# Fitting a nanobody to an Alteromonas 2Fe-2S protein

This site on the 2Fe-2S iron-sulfur cluster-binding protein from Alteromonas posed a problem of mixed chemistry. Arginines and carboxylates lay among leucine, isoleucine, valine and proline, so a binder had to cover hydrocarbon without stranding charged groups away from water or a partner.

Target sequence: MSHTIRITLDEVRKKPQVILKTMEDKRSAPESHCRGGHCGVCKCTLKAGKVRYLREPLAFLDDHEFLPCVSIPDTETVEIELEAG

Starting nanobody: QVQLVESGGGSAQPGGSLRLSCAVSGSLSNIITLGWFRQAPGKQRELVARINSVGGTPNYADSVKGRFTISRDNGWNTVYLQSNSLKPEDSAVYYCNVFLYDLELEELENYWGQGTQVTVSS

The two are predicted to dock like this:
């Protein structure tokens, strides 16, 4: 069973960090290894909104996938789907 | 380093207008957003208007939609807030904010101006 996490640009501005860190604060983060955009382990599905990358993502990504370890919201709100697990 | 200087504040009558300006200078690589916040006495600082550096529709607080307009120059040296149909509840210190990513420090940064007072009287 999957669930959806909502992260806002304003909360990332108030506590400047990448999406992965904000997900960890909410105790709803995917597993991560490199945390630098190389391996793709942290990859998530973006249900709504857009993200901006602070470093070029080197992992392969489908159209709806993104790397929270190197990105921030680029819209006022992003909605992220996590697979149960 | 980034420096922000607000201007254009002052007193207005209800229904009046003020145009706020924010001069932005310094190392302006990788701007994410530019915007205006305000803080009235005894209240928390709140978003008024914000624009994303890549474009798109500005985000406005519900309390100012249709009355306030945020804009910027092409070089990102100045951001403006055209504040029309002013009400007493718009009285506050207005702050300019830049949110950016500093490539050398590899850190997300917020920069704030010192604020400009807007006072709307009856």
């Amino acid at each position: 069973m999957s669930h959806t996490i909502r992260i806002t640009l304003d909360e990332v501005r108030k506590k400047p960090q990448v999406i992965l860190k904000t997900m960890e604060d909410k105790r709803s983060a995917p597993e991560s290894h490199c945390r630098g955009g190389h391996c793709g382990v942290c990859k998530c599905t973006l249900k709504a909104g857009k993200v901006r990358y602070l470093r070029e993502p080197l992992a392969f990504l489908d159209d709806h996938e993104f790397l929270p370890c190197v990105s921030i919201p680029d819209t006022e709100t992003v909605e992220i789907e996590l697979e149960a697990g | 380093q980034v420096q922000l200087v607000e201007s254009g504040g002052g007193s207005a009558q209800p229904g009046g207008s003020l145009r706020l300006s924010c001069a932005v200078s310094g190392s302006l690589s990788n701007i994410i957003t530019l915007g205006w916040f305000r803080q009235a006495p005894g209240k928390q600082r709140e978003l008024v208007a914000r624009i994303n550096s890549v474009g798109g529709t500005p985000n406005y607080a519900d309390s100012v939609k249709g009355r306030f307009t945020i804009s910027r120059d092409n070089g990102w040296n100045t951001v403006y807030l055209q504040s029309n149909s002013l009400k007493p509840e718009d009285s506050a210190v207005y702050y300019c904010n830049v949110f950016l990513y500093d490539l050398e420090l590899e850190e997300l940064e917020n920069y704030w101006g010192q604020g400009t007072q807007v006072t709307v009287s009856s």

The structures and the effects on binding were all computed, and none was measured. Residues are numbered sequentially along each chain, not by an antibody scheme. Each mutant was made from the working design, the best one up to that point.

## 1. Y101A

The model said Y101A weakened the interface. In the starting design this CDR3 tyrosine rested on target L54, which alanine's methyl would probably struggle to reach. The mutant could not be placed reliably, and the swap was dropped.

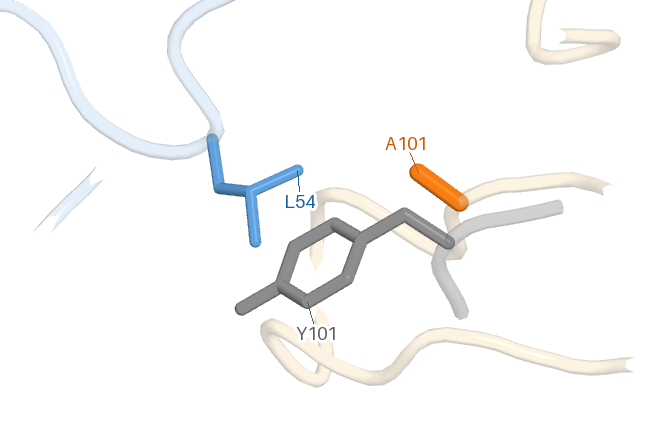
Y101A near target L54, with the old side chain gray, the new one orange and the target blue. Each close-up shows one of several predicted models, with close polar atoms joined by dashes; the discussion ignores those that don't recur across predictions.

## 2. N97E

All told, the N97E mutant was predicted to bind far more weakly. N97 in CDR3 only grazed target R13. A glutamate might seem a natural partner for that arginine, but no dependable pose emerged, and the faint original contact did not explain the loss.

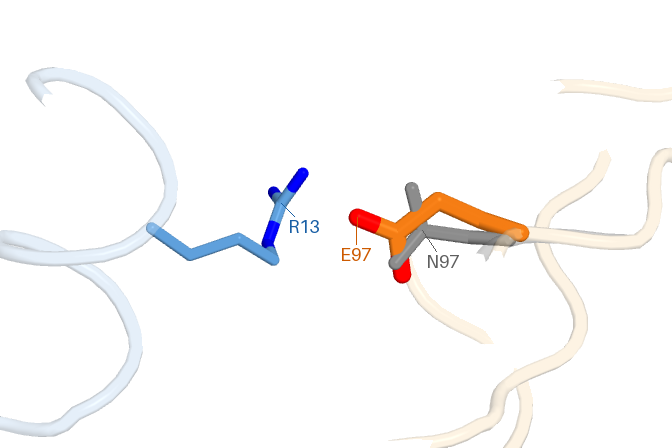
N97E beside target R13.

## 3. F99Y

Given F99Y, the nanobody was expected to fall far short of the working design. This CDR3 phenylalanine lay against target V12, R13 and P16, whereas the mutant had no settled placement. Tyrosine adds only a hydroxyl, so I suspect that group found neither room nor a partner.

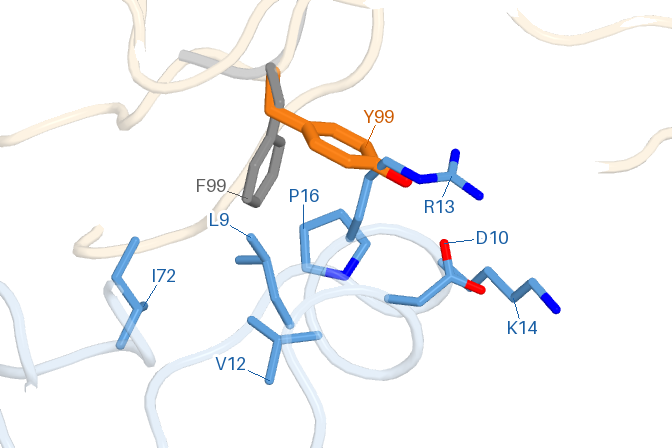
F99Y laid onto the earlier pose, among target residues including V12, R13 and P16.

## 4. T33S and Y101R

In the model, T33S with Y101R greatly weakened the interface. T33 in CDR1 had brushed target L9, and Y101 had covered target L54. Putting a charge beside that leucine may have been costly, but the swaps came together and left no trustworthy structure to inspect.

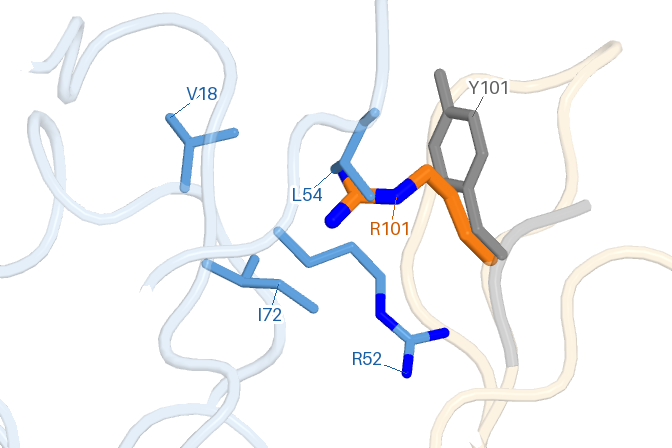
Y101R laid onto the earlier pose, with target V18, R52, L54 and I72.

## 5. L28I and S53R

The mutant carrying L28I and S53R was predicted to bind more weakly. L28 in CDR1 had no lasting target contact, while S53 in CDR2 hydrogen-bonded to target R52. Arginine facing arginine could have caused repulsion, though the pose was uncertain and neither swap was isolated.

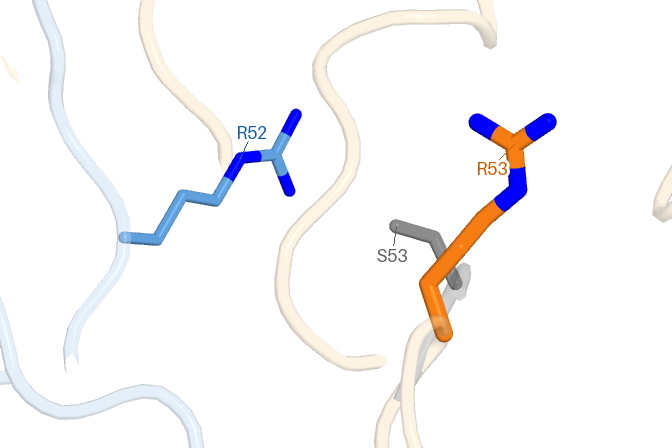
S53R beside target R52.

## 6. L34I and N52I

Given L34I and N52I, the mutant was expected to surpass the working design by a wide margin. The binder's N52, in CDR2, had hydrogen-bonded to target R52 and to both side chain and backbone of D74. Isoleucine instead nestled against target L9, D74 and T75. Binder T33 closed onto target L9 and binder R50 onto D10, while N59 lost its hydrogen bond to target E76.

Burying hydrocarbon against L9 plausibly paid better than polar bonds that compete with water. Position 34 in CDR1 made no steady contact either way, though it could have contributed indirectly. Both swaps were carried forward.

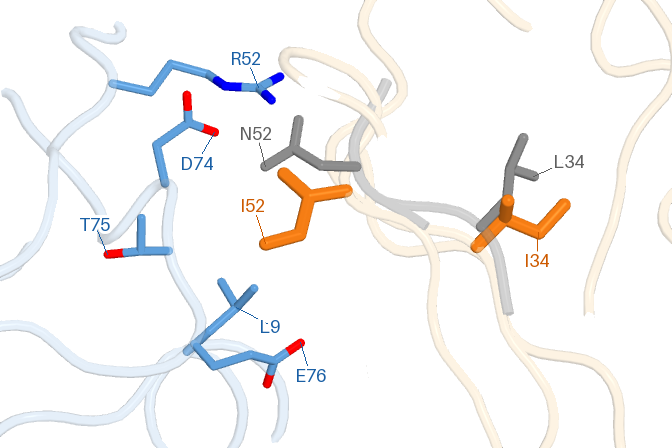
N52I and L34I, with target L9, R52, D74, T75 and E76.

## 7. V54T and N110L

The model said V54T with N110L weakened the interface. In CDR2, threonine turned a glancing contact with target D74 into a hydrogen bond, and N59 regained its bond to target E76. In CDR3, however, leucine merely leaned on target R13, whose backbone and side chain N110 had both bonded. Framework W112 also lost its packing on that arginine, and R50 its packing on target D10. The losses apparently outweighed the gains.

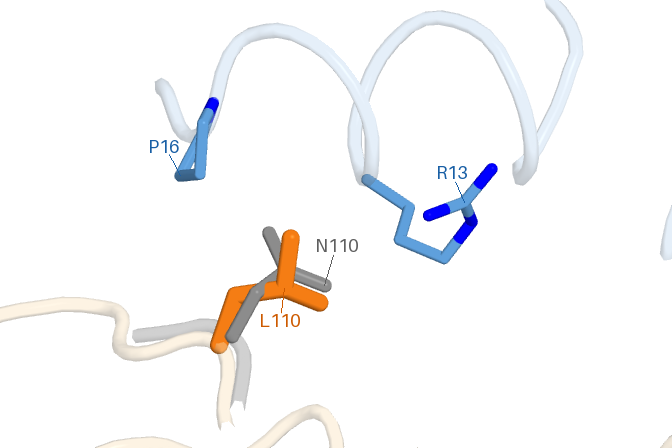
N110L with target R13 and P16.

## 8. L108F

Overall, the L108F mutant bound more weakly in the prediction. This CDR3 position touched target P16, Q17, L54 and I72 with either side chain. Yet target R13 lost its side-chain hydrogen bond with N110 and its contact with W112, suggesting that the bulkier ring fitted at its neighbours' expense.

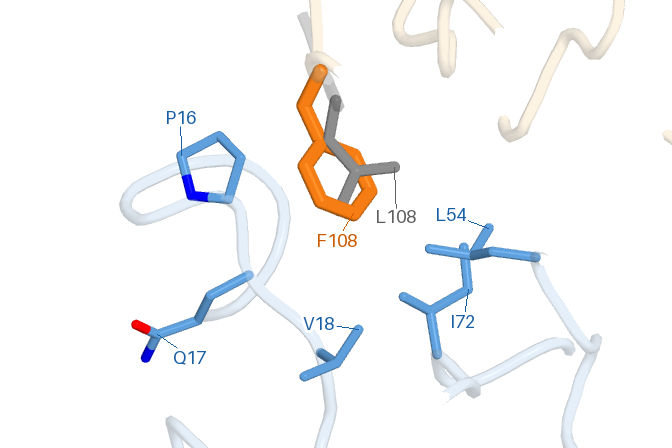
L108F among target P16, Q17, V18, L54 and I72.

## 9. I52M and N59Y

With I52M and N59Y, the mutant was expected to roughly equal the working design. The nanobody sat differently: methionine kept target L9 but traded D74 and T75 for V12 and R13, while position 59, also in CDR2, moved from target E76 to R13. This alternative arrangement offered no clear advantage and was not kept.

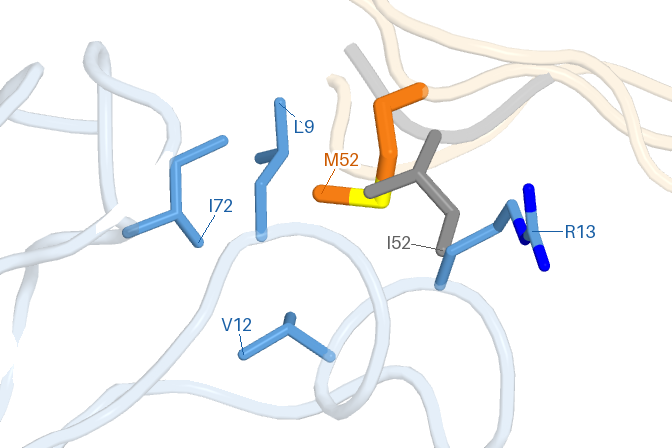
I52M with target L9, V12, R13 and I72, the old binder laid onto the new pose.

## 10. V54W and F99D

The model had V54W with F99D weakening the interface severely. In an altered pose, tryptophan lay on target R52, but aspartate only skimmed P16 of the target patch that F99 had covered. Replacing an aromatic ring with a small, strongly hydrated charge was the likelier cause, although the tryptophan could have contributed.

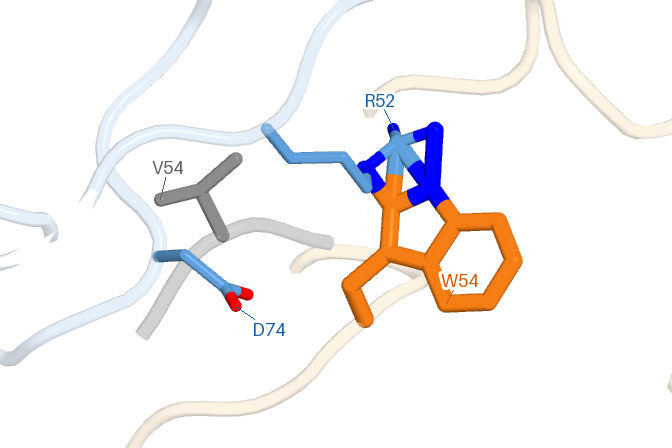
V54W with target R52 and D74, the old binder laid onto the new pose.

## 11. I31L and L103I

All told, the mutant with I31L and L103I was predicted to bind more strongly. Position 31 in CDR1 kept its backbone hydrogen bond to target R52, and position 103 in CDR3 had no persistent target contact before or after. The contacts did not explain the gain. Both swaps entered the working design.

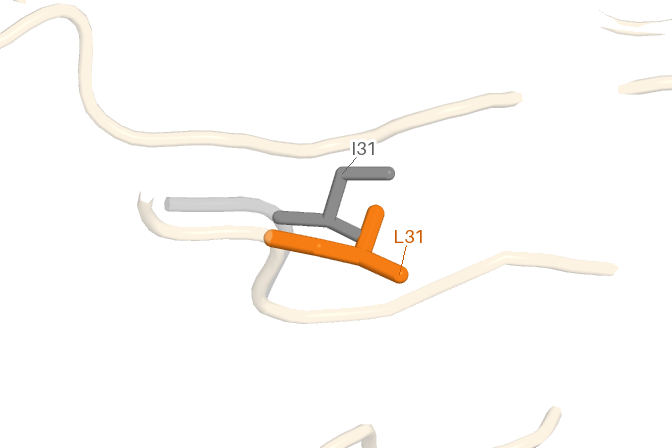
I31L, with no target residue close enough to draw.

## 12. I52R

Given I52R, binding was expected to fall far below that of the working design. The new arginine still touched target L9 and formed a salt bridge with E76, to which binder N59 also bonded again. But the packing on target D74 and T75 was gone. The ion pair probably could not repay that loss and the cost of partly dehydrating a charge.

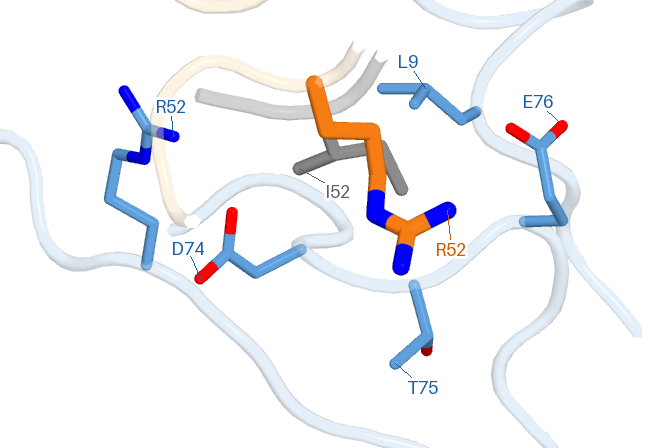
The binder's I52R with target L9, R52, D74, T75 and E76.

## 13. I32L and N110D

The model said I32L with N110D weakened the interface sharply. I32 in CDR1 had packed against target R52 and I72, and N110 had held target R13. One swap moved a branch point and the other removed an amide's hydrogen-bond donor. Without a credible pose, I could not say which mattered.

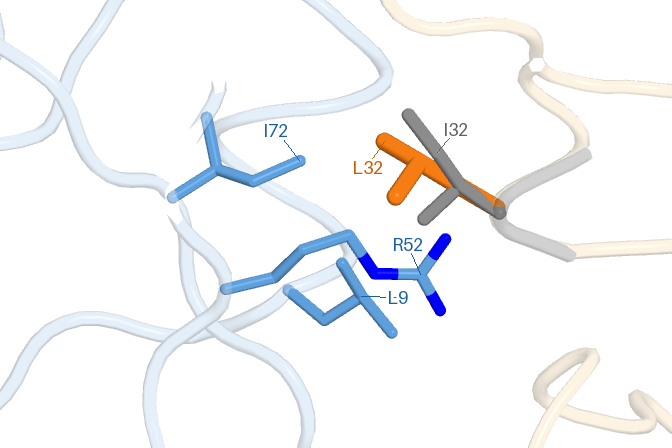
I32L laid onto the earlier pose, with target L9, R52 and I72.

## 14. V54I and L108V

Taken together, V54I and L108V gave much weaker predicted binding. I54 hardly reached target D74. V108 retained target P16 but lost Q17, L54 and I72, and the nanobody shifted. Set beside L108F, this suggested that leucine's size and shape suited that surface, although the valine was not tested alone.

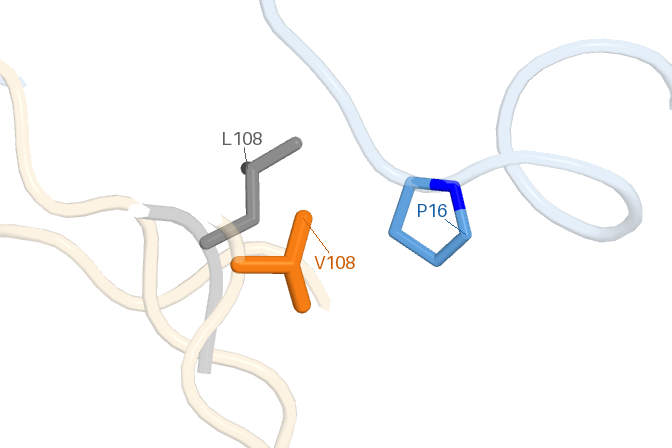
L108V with target P16, the old binder laid onto the new pose.

## 15. V54S

Given V54S, the mutant was expected to surpass the working design. Valine had only grazed target R52 and D74, whereas serine hydrogen-bonded to D74. Target E76 also gained packing from binder I52 and a hydrogen bond from N59.

A small hydroxyl seemed well matched to this acidic edge. Threonine had bonded to the same aspartate in mutant 7, hinting that N110L was the liability there. V54S was carried forward.

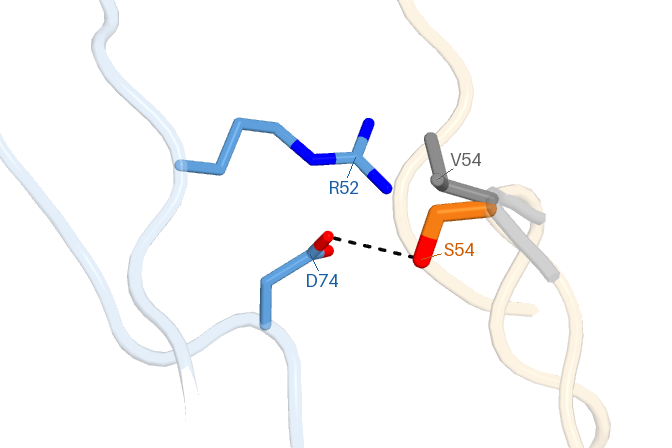
V54S with target R52 and D74.

## 16. F99S

In the model, F99S greatly weakened the interface. Serine kept no steady hold on the target, the ring's contacts with target V12, R13 and P16 vanished, and the pose changed. As a lone swap, it argued that the phenyl ring helped set the nanobody's orientation.

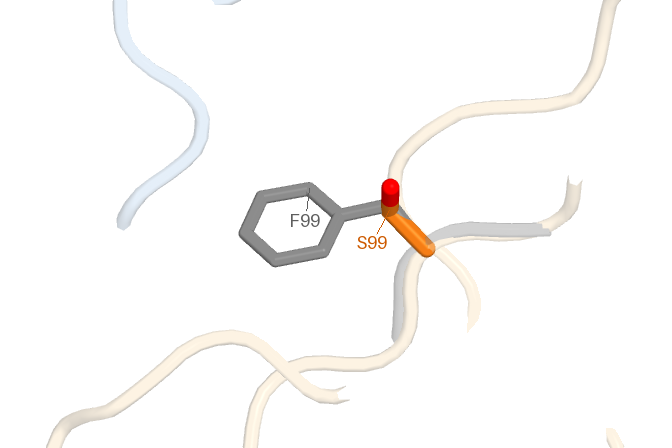
F99S, the old binder laid onto the new pose, with no target residue close enough to draw.

## 17. R50Q and I52Y

On balance, the mutant with R50Q and I52Y was predicted to bind more weakly. R50 in CDR2 had formed salt bridges with target D10 and E76, despite lying near the like charge of R13. Glutamine gave these up for a hydrogen bond to R13. Tyrosine still covered target L9, D74 and T75, and bonded to the backbone of E76.

Binder T33 left target L9 to bond with R13, F99 exchanged target P16 for L9, and N110 lost its bond to the R13 side chain. The missing salt bridges were a plausible cause, but much else had moved.

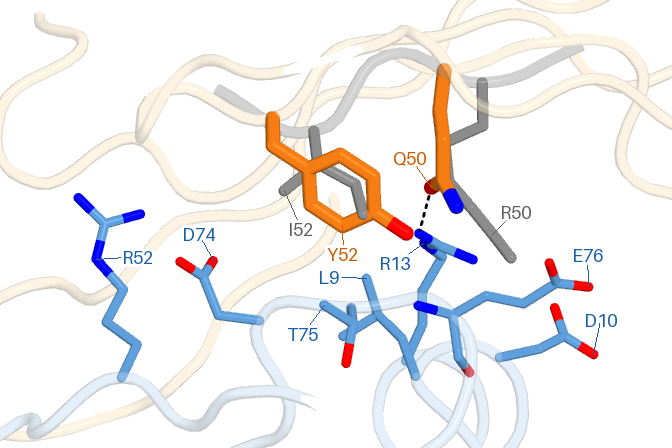
I52Y and R50Q among target residues including L9, D10, R13 and E76.

## 18. T33I and F99L

With T33I and F99L, the mutant was expected to trail the working design by a long way. The nanobody was repositioned, with residue 33 moving from target L9 to P16, which L99 scarcely met. Hydrophobicity alone may not have replaced the flat ring, though the larger residue at 33 could also have driven the shift.

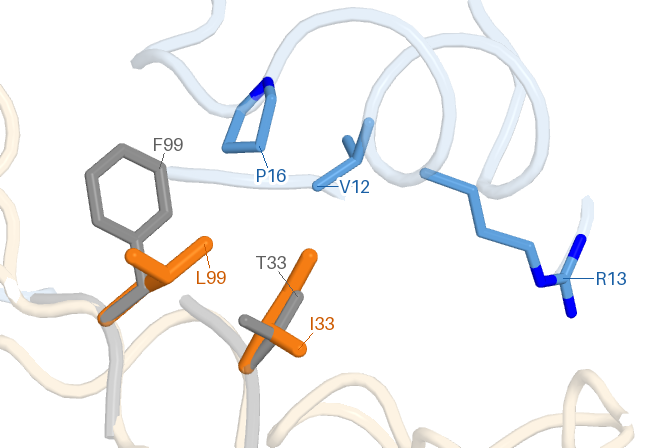
F99L and T33I with target V12, R13 and P16, the old binder laid onto the new pose.

## 19. Y101S

The model said Y101S weakened the interface. Serine made only marginal contact with target L54, where tyrosine had rested, and binder W112 came off target R13. As with alanine, a short side chain seemed unable to cover the leucine.

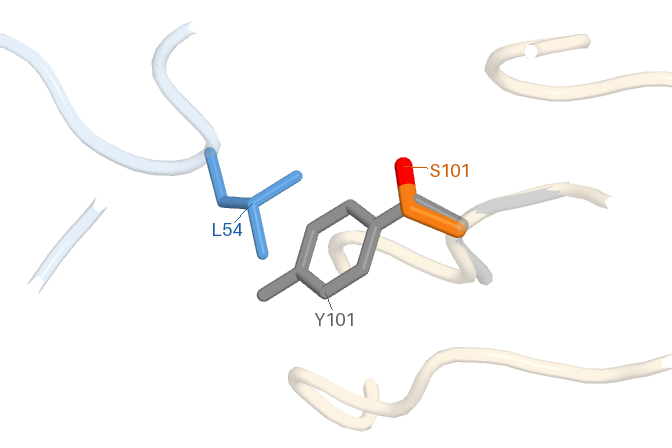
Y101S beside target L54.

## What this target wants from a binder

The best design was mutant 15, carrying I31L, L34I, N52I, V54S and L103I. It was predicted to bind far better than the starting nanobody, with a well-defined modelled interface.

Final sequence: QVQLVESGGGSAQPGGSLRLSCAVSGSLSNLITIGWFRQAPGKQRELVARIISSGGTPNYADSVKGRFTISRDNGWNTVYLQSNSLKPEDSAVYYCNVFLYDIELEELENYWGQGTQVTVSS

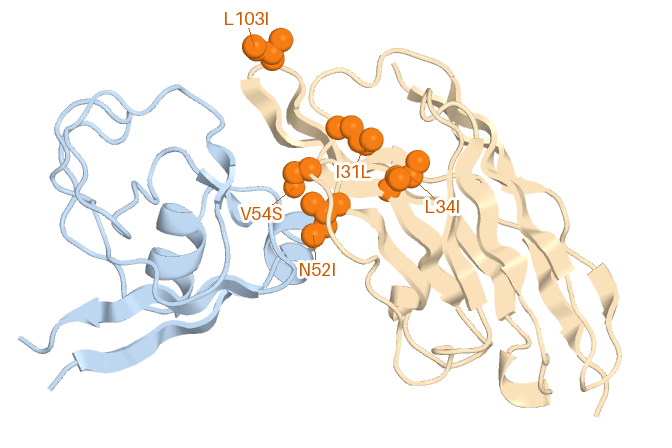
The final complex, with the target pale blue, the binder pale orange and the side chains changed from the start as orange spheres.

In CDR3, the predictions favored closely fitted packing: phenylalanine at 99 against target V12, R13 and P16, leucine at 108 across target P16, Q17, L54 and I72, and tyrosine at 101 over target L54. The preferred designs also held target R13 with hydrogen bonds from N110 and packing from framework F37 and W112.

In CDR2, they favored isoleucine at 52 against target L9, a gain made together with L34I, and serine at 54 bonding to target D74. Around these, R50 paired with target D10 and E76, and N59 bonded to E76. Target R52 was met by binder S53, I32 and the backbone of residue 31.

The predictions argued against replacing F99, even with tyrosine, and against shortening Y101, resizing L108, or placing glutamate at 97 or arginine at binder position 52. Mutants lacking R50 or N110 also lost ground, though each carried a second swap. New polar bonds were favored where the surrounding packing survived.